# Side-chain replacements in a minibinder against an *Escherichia coli* HI1506-related protein

The surface this binder covers on the HI1506-related protein of *Escherichia coli* is built mainly from short strands and their neighbouring loops. It is rich in arginine, with exposed backbone groups and a hydrophobic patch formed by phenylalanine, proline and methionine. The binder, 66 residues long, lays two helices across it.

Target sequence: MEKVIEITARREGFRRCGVAHSATTKGWPADAFTPEQLAVLKADPMLIMVERDKASGQNDAARGDELAAQLNAERQKDSELTAQLEEER

Starting binder sequence: SNLGLSKRERETIRVMMAILVAAYKLLEAMAEEAKRNGDKRKQRMVERTASRVFDAHNELDEMLAQ

The predicted pose of the binder on its target:
Amino acid sequence: MEKVIEITARREGFRRCGVAHSATTKGWPADAFTPEQLAVLKADPMLIMVERDKASGQNDAARGDELAAQLNAERQKDSELTAQLEEER
Amino acid sequence: SNLGLSKRERETIRVMMAILVAAYKLLEAMAEEAKRNGDKRKQRMVERTASRVFDAHNELDEMLAQ
């Protein structure tokens, strides 16, 4: 089964590994990045990377809702960190 | 073309990029708090600063990609 890499950035145009990523999910062939680059992209706090089977053909509202929820959760963590730092003063 | 960056220089850039990402995330959170408080002047100032940090980060990635 052939795989594709889906990448979504927290902010439009965030660059990593020489690519300006989009806030709209973009699919890439599995060989678009080296294994070292994939590790960097997977670990980046500004990106969500998901590996999917190419044949699934999914691009649906449920996936969009899930990604939006993930991005909002990351924003919530940032807000909690900021509040934590203020509390420790 | 390649800027001729040394191994040490490339690693320094990567560290600076990580710092800029952290700064961007905190600035984004500050801007959201200002928005919730109705403080439009602070929101605009913080958002402008966040955008400049974002752009600086992207320029460093461009240097590594050369």

On the binder's first helix, Val21 rests on target Phe14 and Met46, Tyr24 meets target Arg11, and Glu28 pairs with target Arg10 and Arg75. On the second helix, Ser51, Phe54, His57, Asn58, Asp61 and Glu62 follow the target from Arg11 to Gly18.

All structures and effects on binding described here are computed predictions, not measurements. Each variant is made from the best design so far and compared with it.

## K25L

Binder Lys25, on the first helix, forms a salt bridge with target Asp78 but also lies near the positive charge of target Arg10. With leucine in its place, predicted affinity is higher, and K25L is carried forward. Leu25 lies against target Arg10, Pro45 and Met46, while binder Val21 gains contact with Pro45 and binder Phe54 with Met46. Less repulsion and more hydrophobic packing probably outweigh the lost salt bridge.

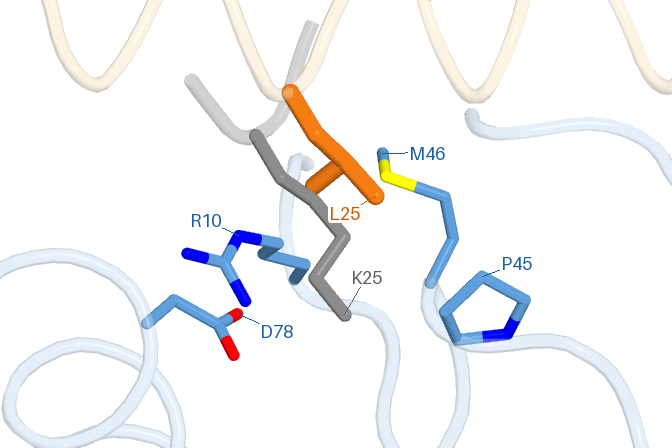
K25L, with the old side chain in gray, the new one in orange, and target Arg10, Pro45, Met46 and Asp78 in blue. Here and below, any dashes link polar atoms that lie close in one sampled model; the description keeps to bonds found in a majority of the models.

## V21L

Leucine replaces binder Val21, which now sits on target Phe14, Pro45 and Met46. Computed binding goes down sharply. Leu21 keeps Pro45 and Met46 but misses Phe14. Binder Leu25 loses target Arg10 and Met46, and binder Glu28 switches from Arg10 to Arg11, suggesting that the longer side chain disturbs how the helix is seated.

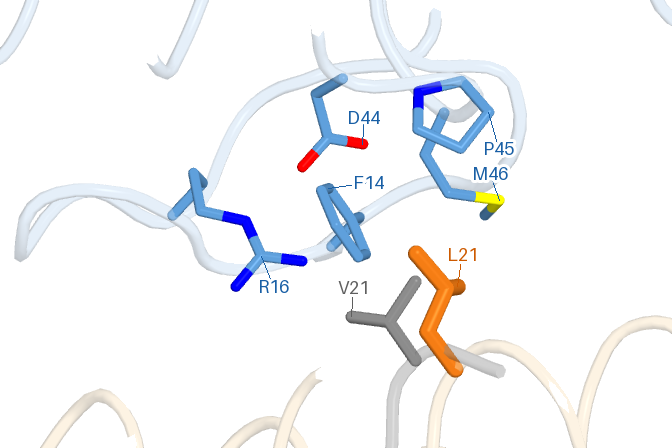
V21L beside target Phe14, Pro45 and Met46.

## E62P and A65S

Near the end of the second helix, binder Glu62, which leans on target Arg15, becomes proline, and binder Ala65, which grazes target Arg15 and Gly18, becomes serine. Predicted affinity is about the same, and neither replacement is kept. Pro62 still meets Arg15, and Ser65 just reaches Gly18. Proline may be tolerated because little helix follows it, although the pair's separate effects are unknown.

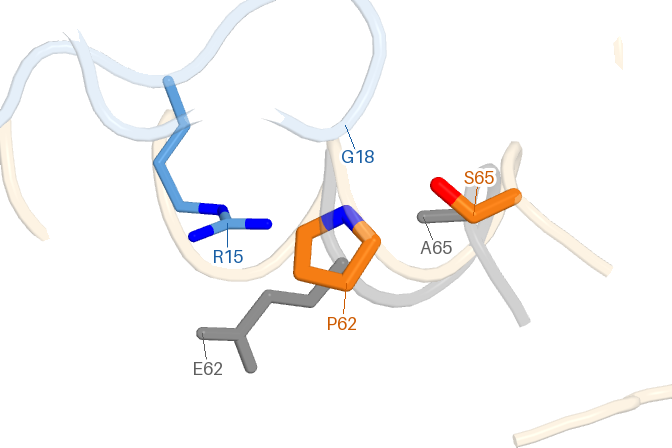
E62P and A65S with target Arg15 and Gly18.

## V21Y

This variant puts tyrosine where binder Val21 meets target Phe14, Pro45 and Met46. The predicted effect is strongly negative. The complex cannot be modelled with confidence, so the new contacts are unknown, but an aromatic ring is plausibly too large for the space valine occupies.

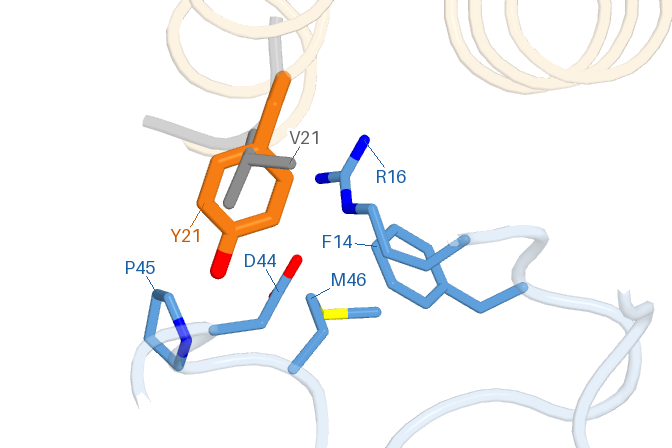
V21Y with target Phe14, Arg16, Asp44, Pro45 and Met46.

## Y24E

Binder Tyr24 hydrogen-bonds to target Arg11 and lies against both Arg11 and Met46. Replacing it with glutamate is expected to hurt a great deal. Binder Glu24 and Glu28 both form salt bridges with Arg11, but neither position 24 nor binder Phe54 now touches Met46. Charge pairing appears to be a poor substitute for the packing of the ring.

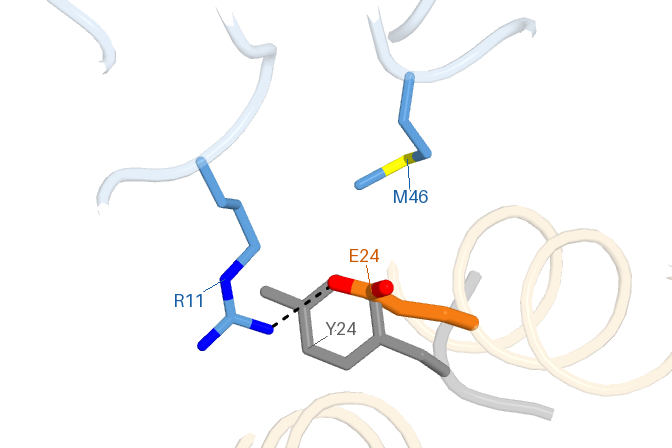
Y24E next to target Arg11 and Met46.

## L25Q

Glutamine takes the place of binder Leu25, which contacts target Arg10, Pro45 and Met46. Predicted affinity is lower. Gln25 retains only Met46, and the losses elsewhere include the hydrogen bond from binder Ser51 to target Arg11. A polar amide probably covers this largely nonpolar spot less well than leucine does.

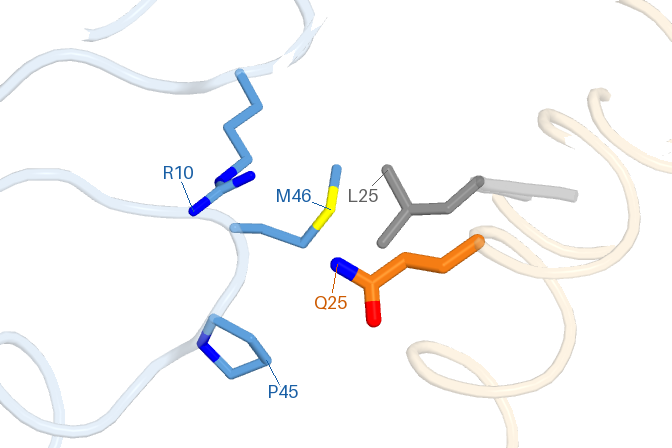
L25Q with target Arg10, Pro45 and Met46.

## F54E

Binder Phe54, on the second helix, is surrounded by target Arg11, Gly13, Phe14 and Met46. When it becomes glutamate, computed binding goes far down, and no reliable arrangement of the complex emerges. The likely cost is the loss of a ring that spans the target's strand and loops, together with a charge placed against hydrophobic side chains.

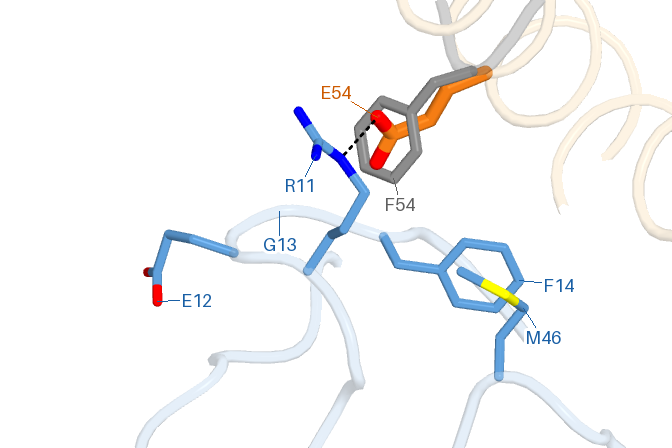
F54E among target Arg11, Glu12, Gly13, Phe14 and Met46.

## L25K and D61H

Binder Leu25, against target Arg10, Pro45 and Met46, returns to lysine, while binder Asp61 becomes histidine. Asp61 lies along target Arg15 and Arg16, forms a salt bridge with Arg15, and hydrogen-bonds to the backbone of target Cys17 and Gly18. Together the replacements give much lower predicted affinity, and the binder's placement becomes uncertain. Lysine is already the less favored residue at 25, and histidine probably disrupts the polar network at 61, but the loss cannot be apportioned between them.

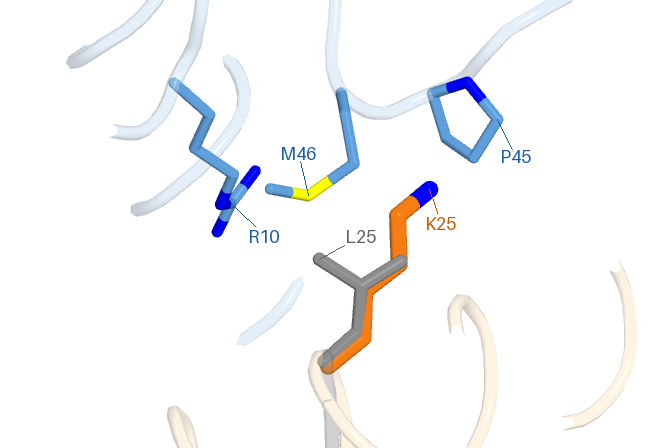
L25K with target Arg10, Pro45 and Met46, the variant laid onto the earlier design's pose.

## H57D and N58W

Binder His57, which touches target Phe14, becomes aspartate. Its neighbour Asn58, which rests on target Arg15 and hydrogen-bonds to the backbone of Gly13 and Arg15, becomes tryptophan. The predicted effect is positive, and both replacements join K25L in the best design so far. Asp57 forms a salt bridge with target Arg16, while Trp58 lies on Arg15 without the backbone bonds. The new charge pair is a plausible source of the gain, though this variant alone cannot separate the replacements.

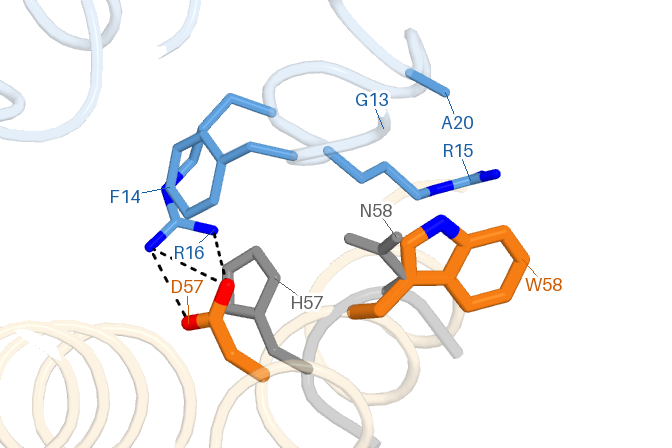
H57D and N58W with target Gly13, Phe14, Arg15 and Arg16.

## R14E

Binder Arg14, on the first helix, has no lasting contact with the target. Reversing its charge with glutamate leaves computed binding essentially unchanged, so arginine stays. Glu14 finds no partner either, which suggests that extra negative charge does little unless it reaches a target arginine.

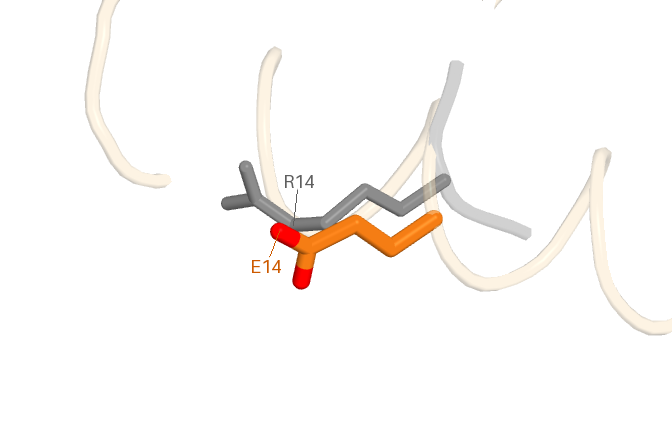
R14E on the binder, with no target residue close enough to be drawn.

## D57H

Binder Asp57, paired with target Arg16, goes back to histidine while binder Trp58 remains. Predicted affinity is far lower, and the model no longer settles on a trustworthy complex. This isolates position 57: alongside Trp58, aspartate is strongly preferred, probably because histidine cannot offer Arg16 a negative charge.

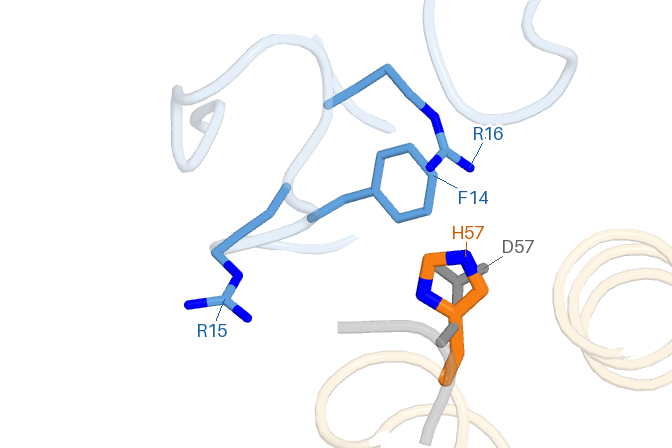
D57H beside target Phe14, Arg15 and Arg16.

## A65L

Binder Ala65 only brushes target Arg15 and Gly18. Enlarging it to leucine is expected to hurt. Leu65 makes fuller contact with Gly18, but binder Phe54 loses target Met46. A gain at the rim may come at the expense of central packing, though the contacts do not establish the cause.

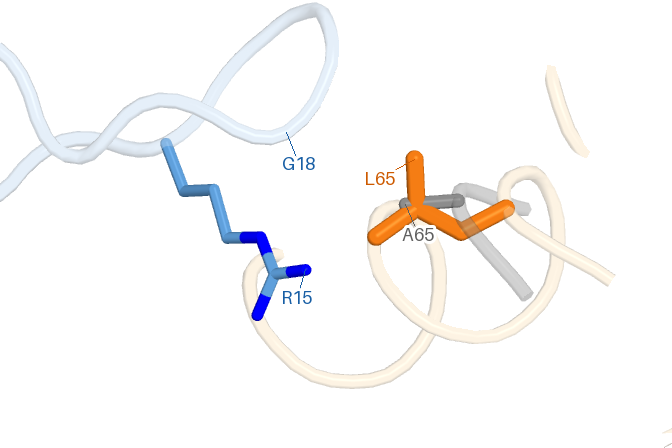
A65L near target Arg15 and Gly18.

## W58E

Glutamate replaces binder Trp58, which lies on target Arg15. Computed binding goes down. Glu58 touches Arg15 without forming a salt bridge, binder Glu62 loses its contact with that arginine, and binder Ser51 loses its hydrogen bond to target Arg11. Another acid among binder Asp57, Asp61 and Glu62 may crowd like charges without adding a useful pair.

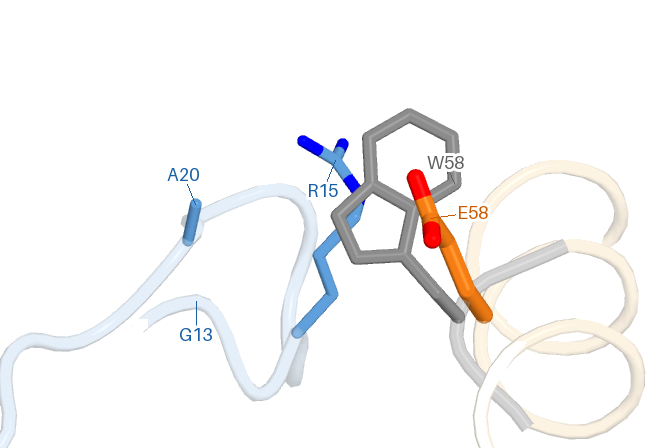
W58E with target Gly13, Arg15 and Ala20.

## V21I

Isoleucine adds a single carbon to binder Val21, where it meets target Phe14, Pro45 and Met46. The predicted effect is negative. Ile21 touches the same residues, so the contacts do not explain the result. Taken with leucine and tyrosine, it suggests that there is little room for anything larger than valine.

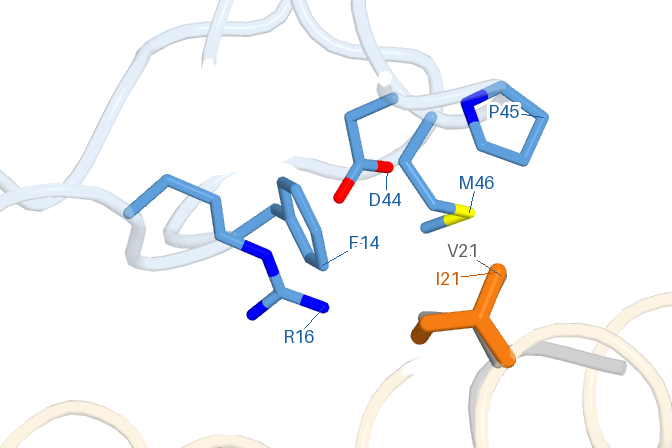
V21I against target Phe14, Pro45 and Met46.

## D61W

Binder Asp61, which engages target Arg15, Arg16 and the backbone of Cys17 and Gly18, becomes tryptophan. This is expected to hurt severely, and the binding geometry is left unresolved. A bulky indole can neither pair its charge with arginine nor accept backbone hydrogen bonds as a carboxylate does, which probably accounts for the loss.

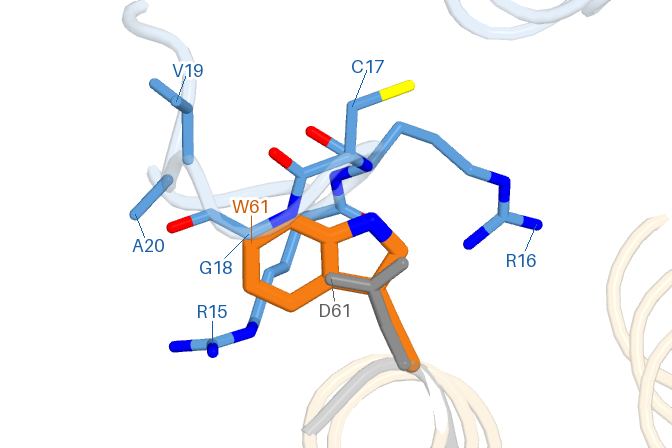
D61W with target Arg15, Arg16, Cys17 and Gly18, the variant laid onto the earlier design's pose.

## E59M

Methionine replaces binder Glu59, a second-helix residue with no consistent partner on the target. The predicted effect is neutral, and the replacement is not kept. Met59 also stays out of the interface, presumably because the turn of the helix points it away.

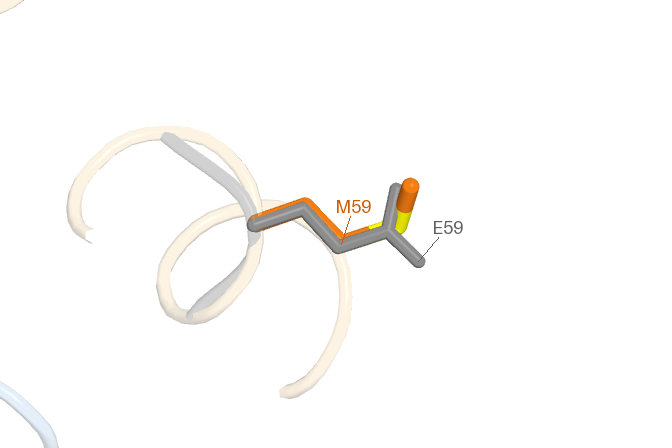
E59M, with the old binder laid onto the new pose and no target residue close enough to be drawn.

## A65Q

Binder Ala65, at the fringe of target Arg15 and Gly18, becomes glutamine. Predicted affinity holds about level, and alanine stays. Gln65 reaches target Cys17 and Gly18, but, as with leucine, more contact at this edge brings no computed benefit. A polar side chain may simply be easier to accommodate here.

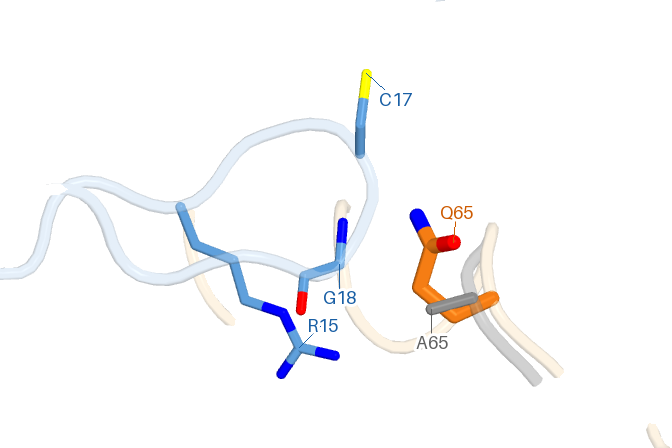
A65Q with target Arg15, Cys17 and Gly18.

## L25P

Proline replaces binder Leu25, the first helix's link to target Arg10, Pro45 and Met46. Predicted affinity is lower. Pro25 has no stable target contact, binder Tyr24 and Ser51 lose their hydrogen bonds to target Arg11, and binder Phe54 leaves Met46, although binder Trp58 picks up target Ala20. Proline probably both removes leucine's packing and strains the helix.

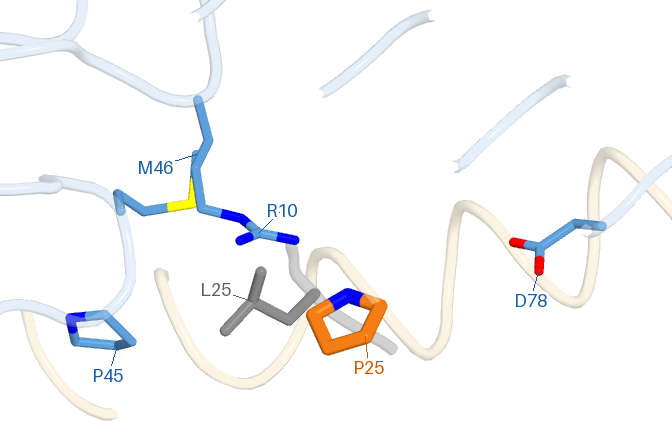
L25P with target Arg10, Pro45, Met46 and Asp78.

## W58N

Binder Trp58, resting on target Arg15, returns to asparagine while binder Asp57 remains. Computed binding goes up, and the replacement is kept. Asn58 still touches Arg15 and restores the hydrogen bonds to the backbone of target Gly13 and Arg15, although binder Asp61 loses its salt bridge to Arg15. Those backbone bonds appear to be worth more than tryptophan's broad surface. The comparison also points to H57D as the source of the earlier paired gain.

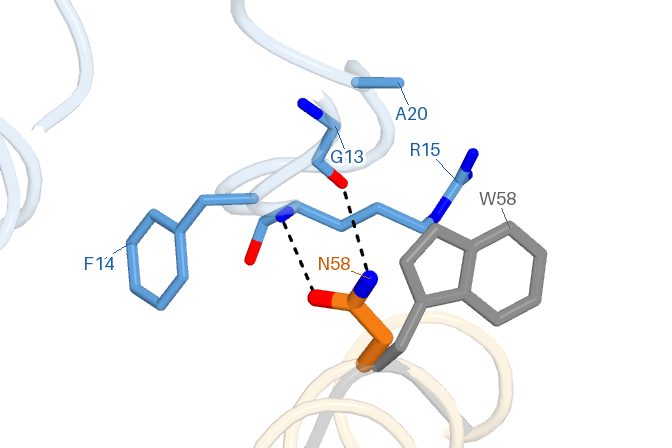
W58N with target Gly13, Phe14, Arg15 and Ala20.

## The design with K25L and H57D

The W58N variant is the best design overall. It differs from the start only by K25L and H57D, yet its predicted affinity is much higher, and its interface is modelled with confidence.

Final binder sequence: SNLGLSKRERETIRVMMAILVAAYLLLEAMAEEAKRNGDKRKQRMVERTASRVFDADNELDEMLAQ

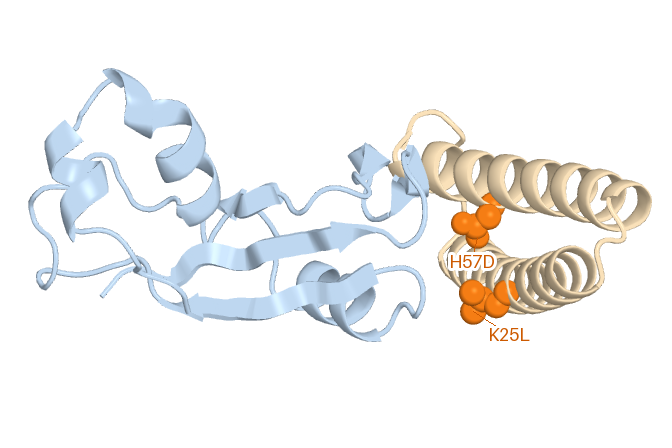
The whole final complex, with the target in pale blue, the binder in pale orange and the side chains changed by K25L and H57D as orange spheres.

## What this target wants from a binder

Over the target's Phe14, Pro45 and Met46, the predictions favor closely fitted hydrophobic side chains. Binder position 21 does best with valine, ahead of every larger residue tried. Position 25 prefers leucine to lysine, glutamine or proline. The aromatic rings of binder Tyr24 and Phe54 lie against both target Arg11 and Met46, and glutamate is strongly disfavored at either position despite the nearby positive charge.

From target Gly13 to Gly18, the predictions favor short, precisely placed polar groups. Binder Asp57 pairs with target Arg16, binder Asn58 bonds to the backbone of Gly13 and Arg15, and binder Asp61 to that of Cys17 and Gly18. Around them in the final model, binder Met17, Glu28, Ser51 and Glu62 meet target Arg16, Arg10, Arg11 and Arg15 respectively, though no variant tests any of these alone.

The changes to avoid, by these predictions, are added bulk at binder positions 21, 58 and 61, histidine at 57, glutamate at 58, and leucine at 65. The replacements tried at 14 and 59, and the polar ones at 65, make little computed difference. On this arginine-rich surface, negative charge is expected to help where it meets a specific partner and leaves the hydrophobic packing and backbone hydrogen bonds intact.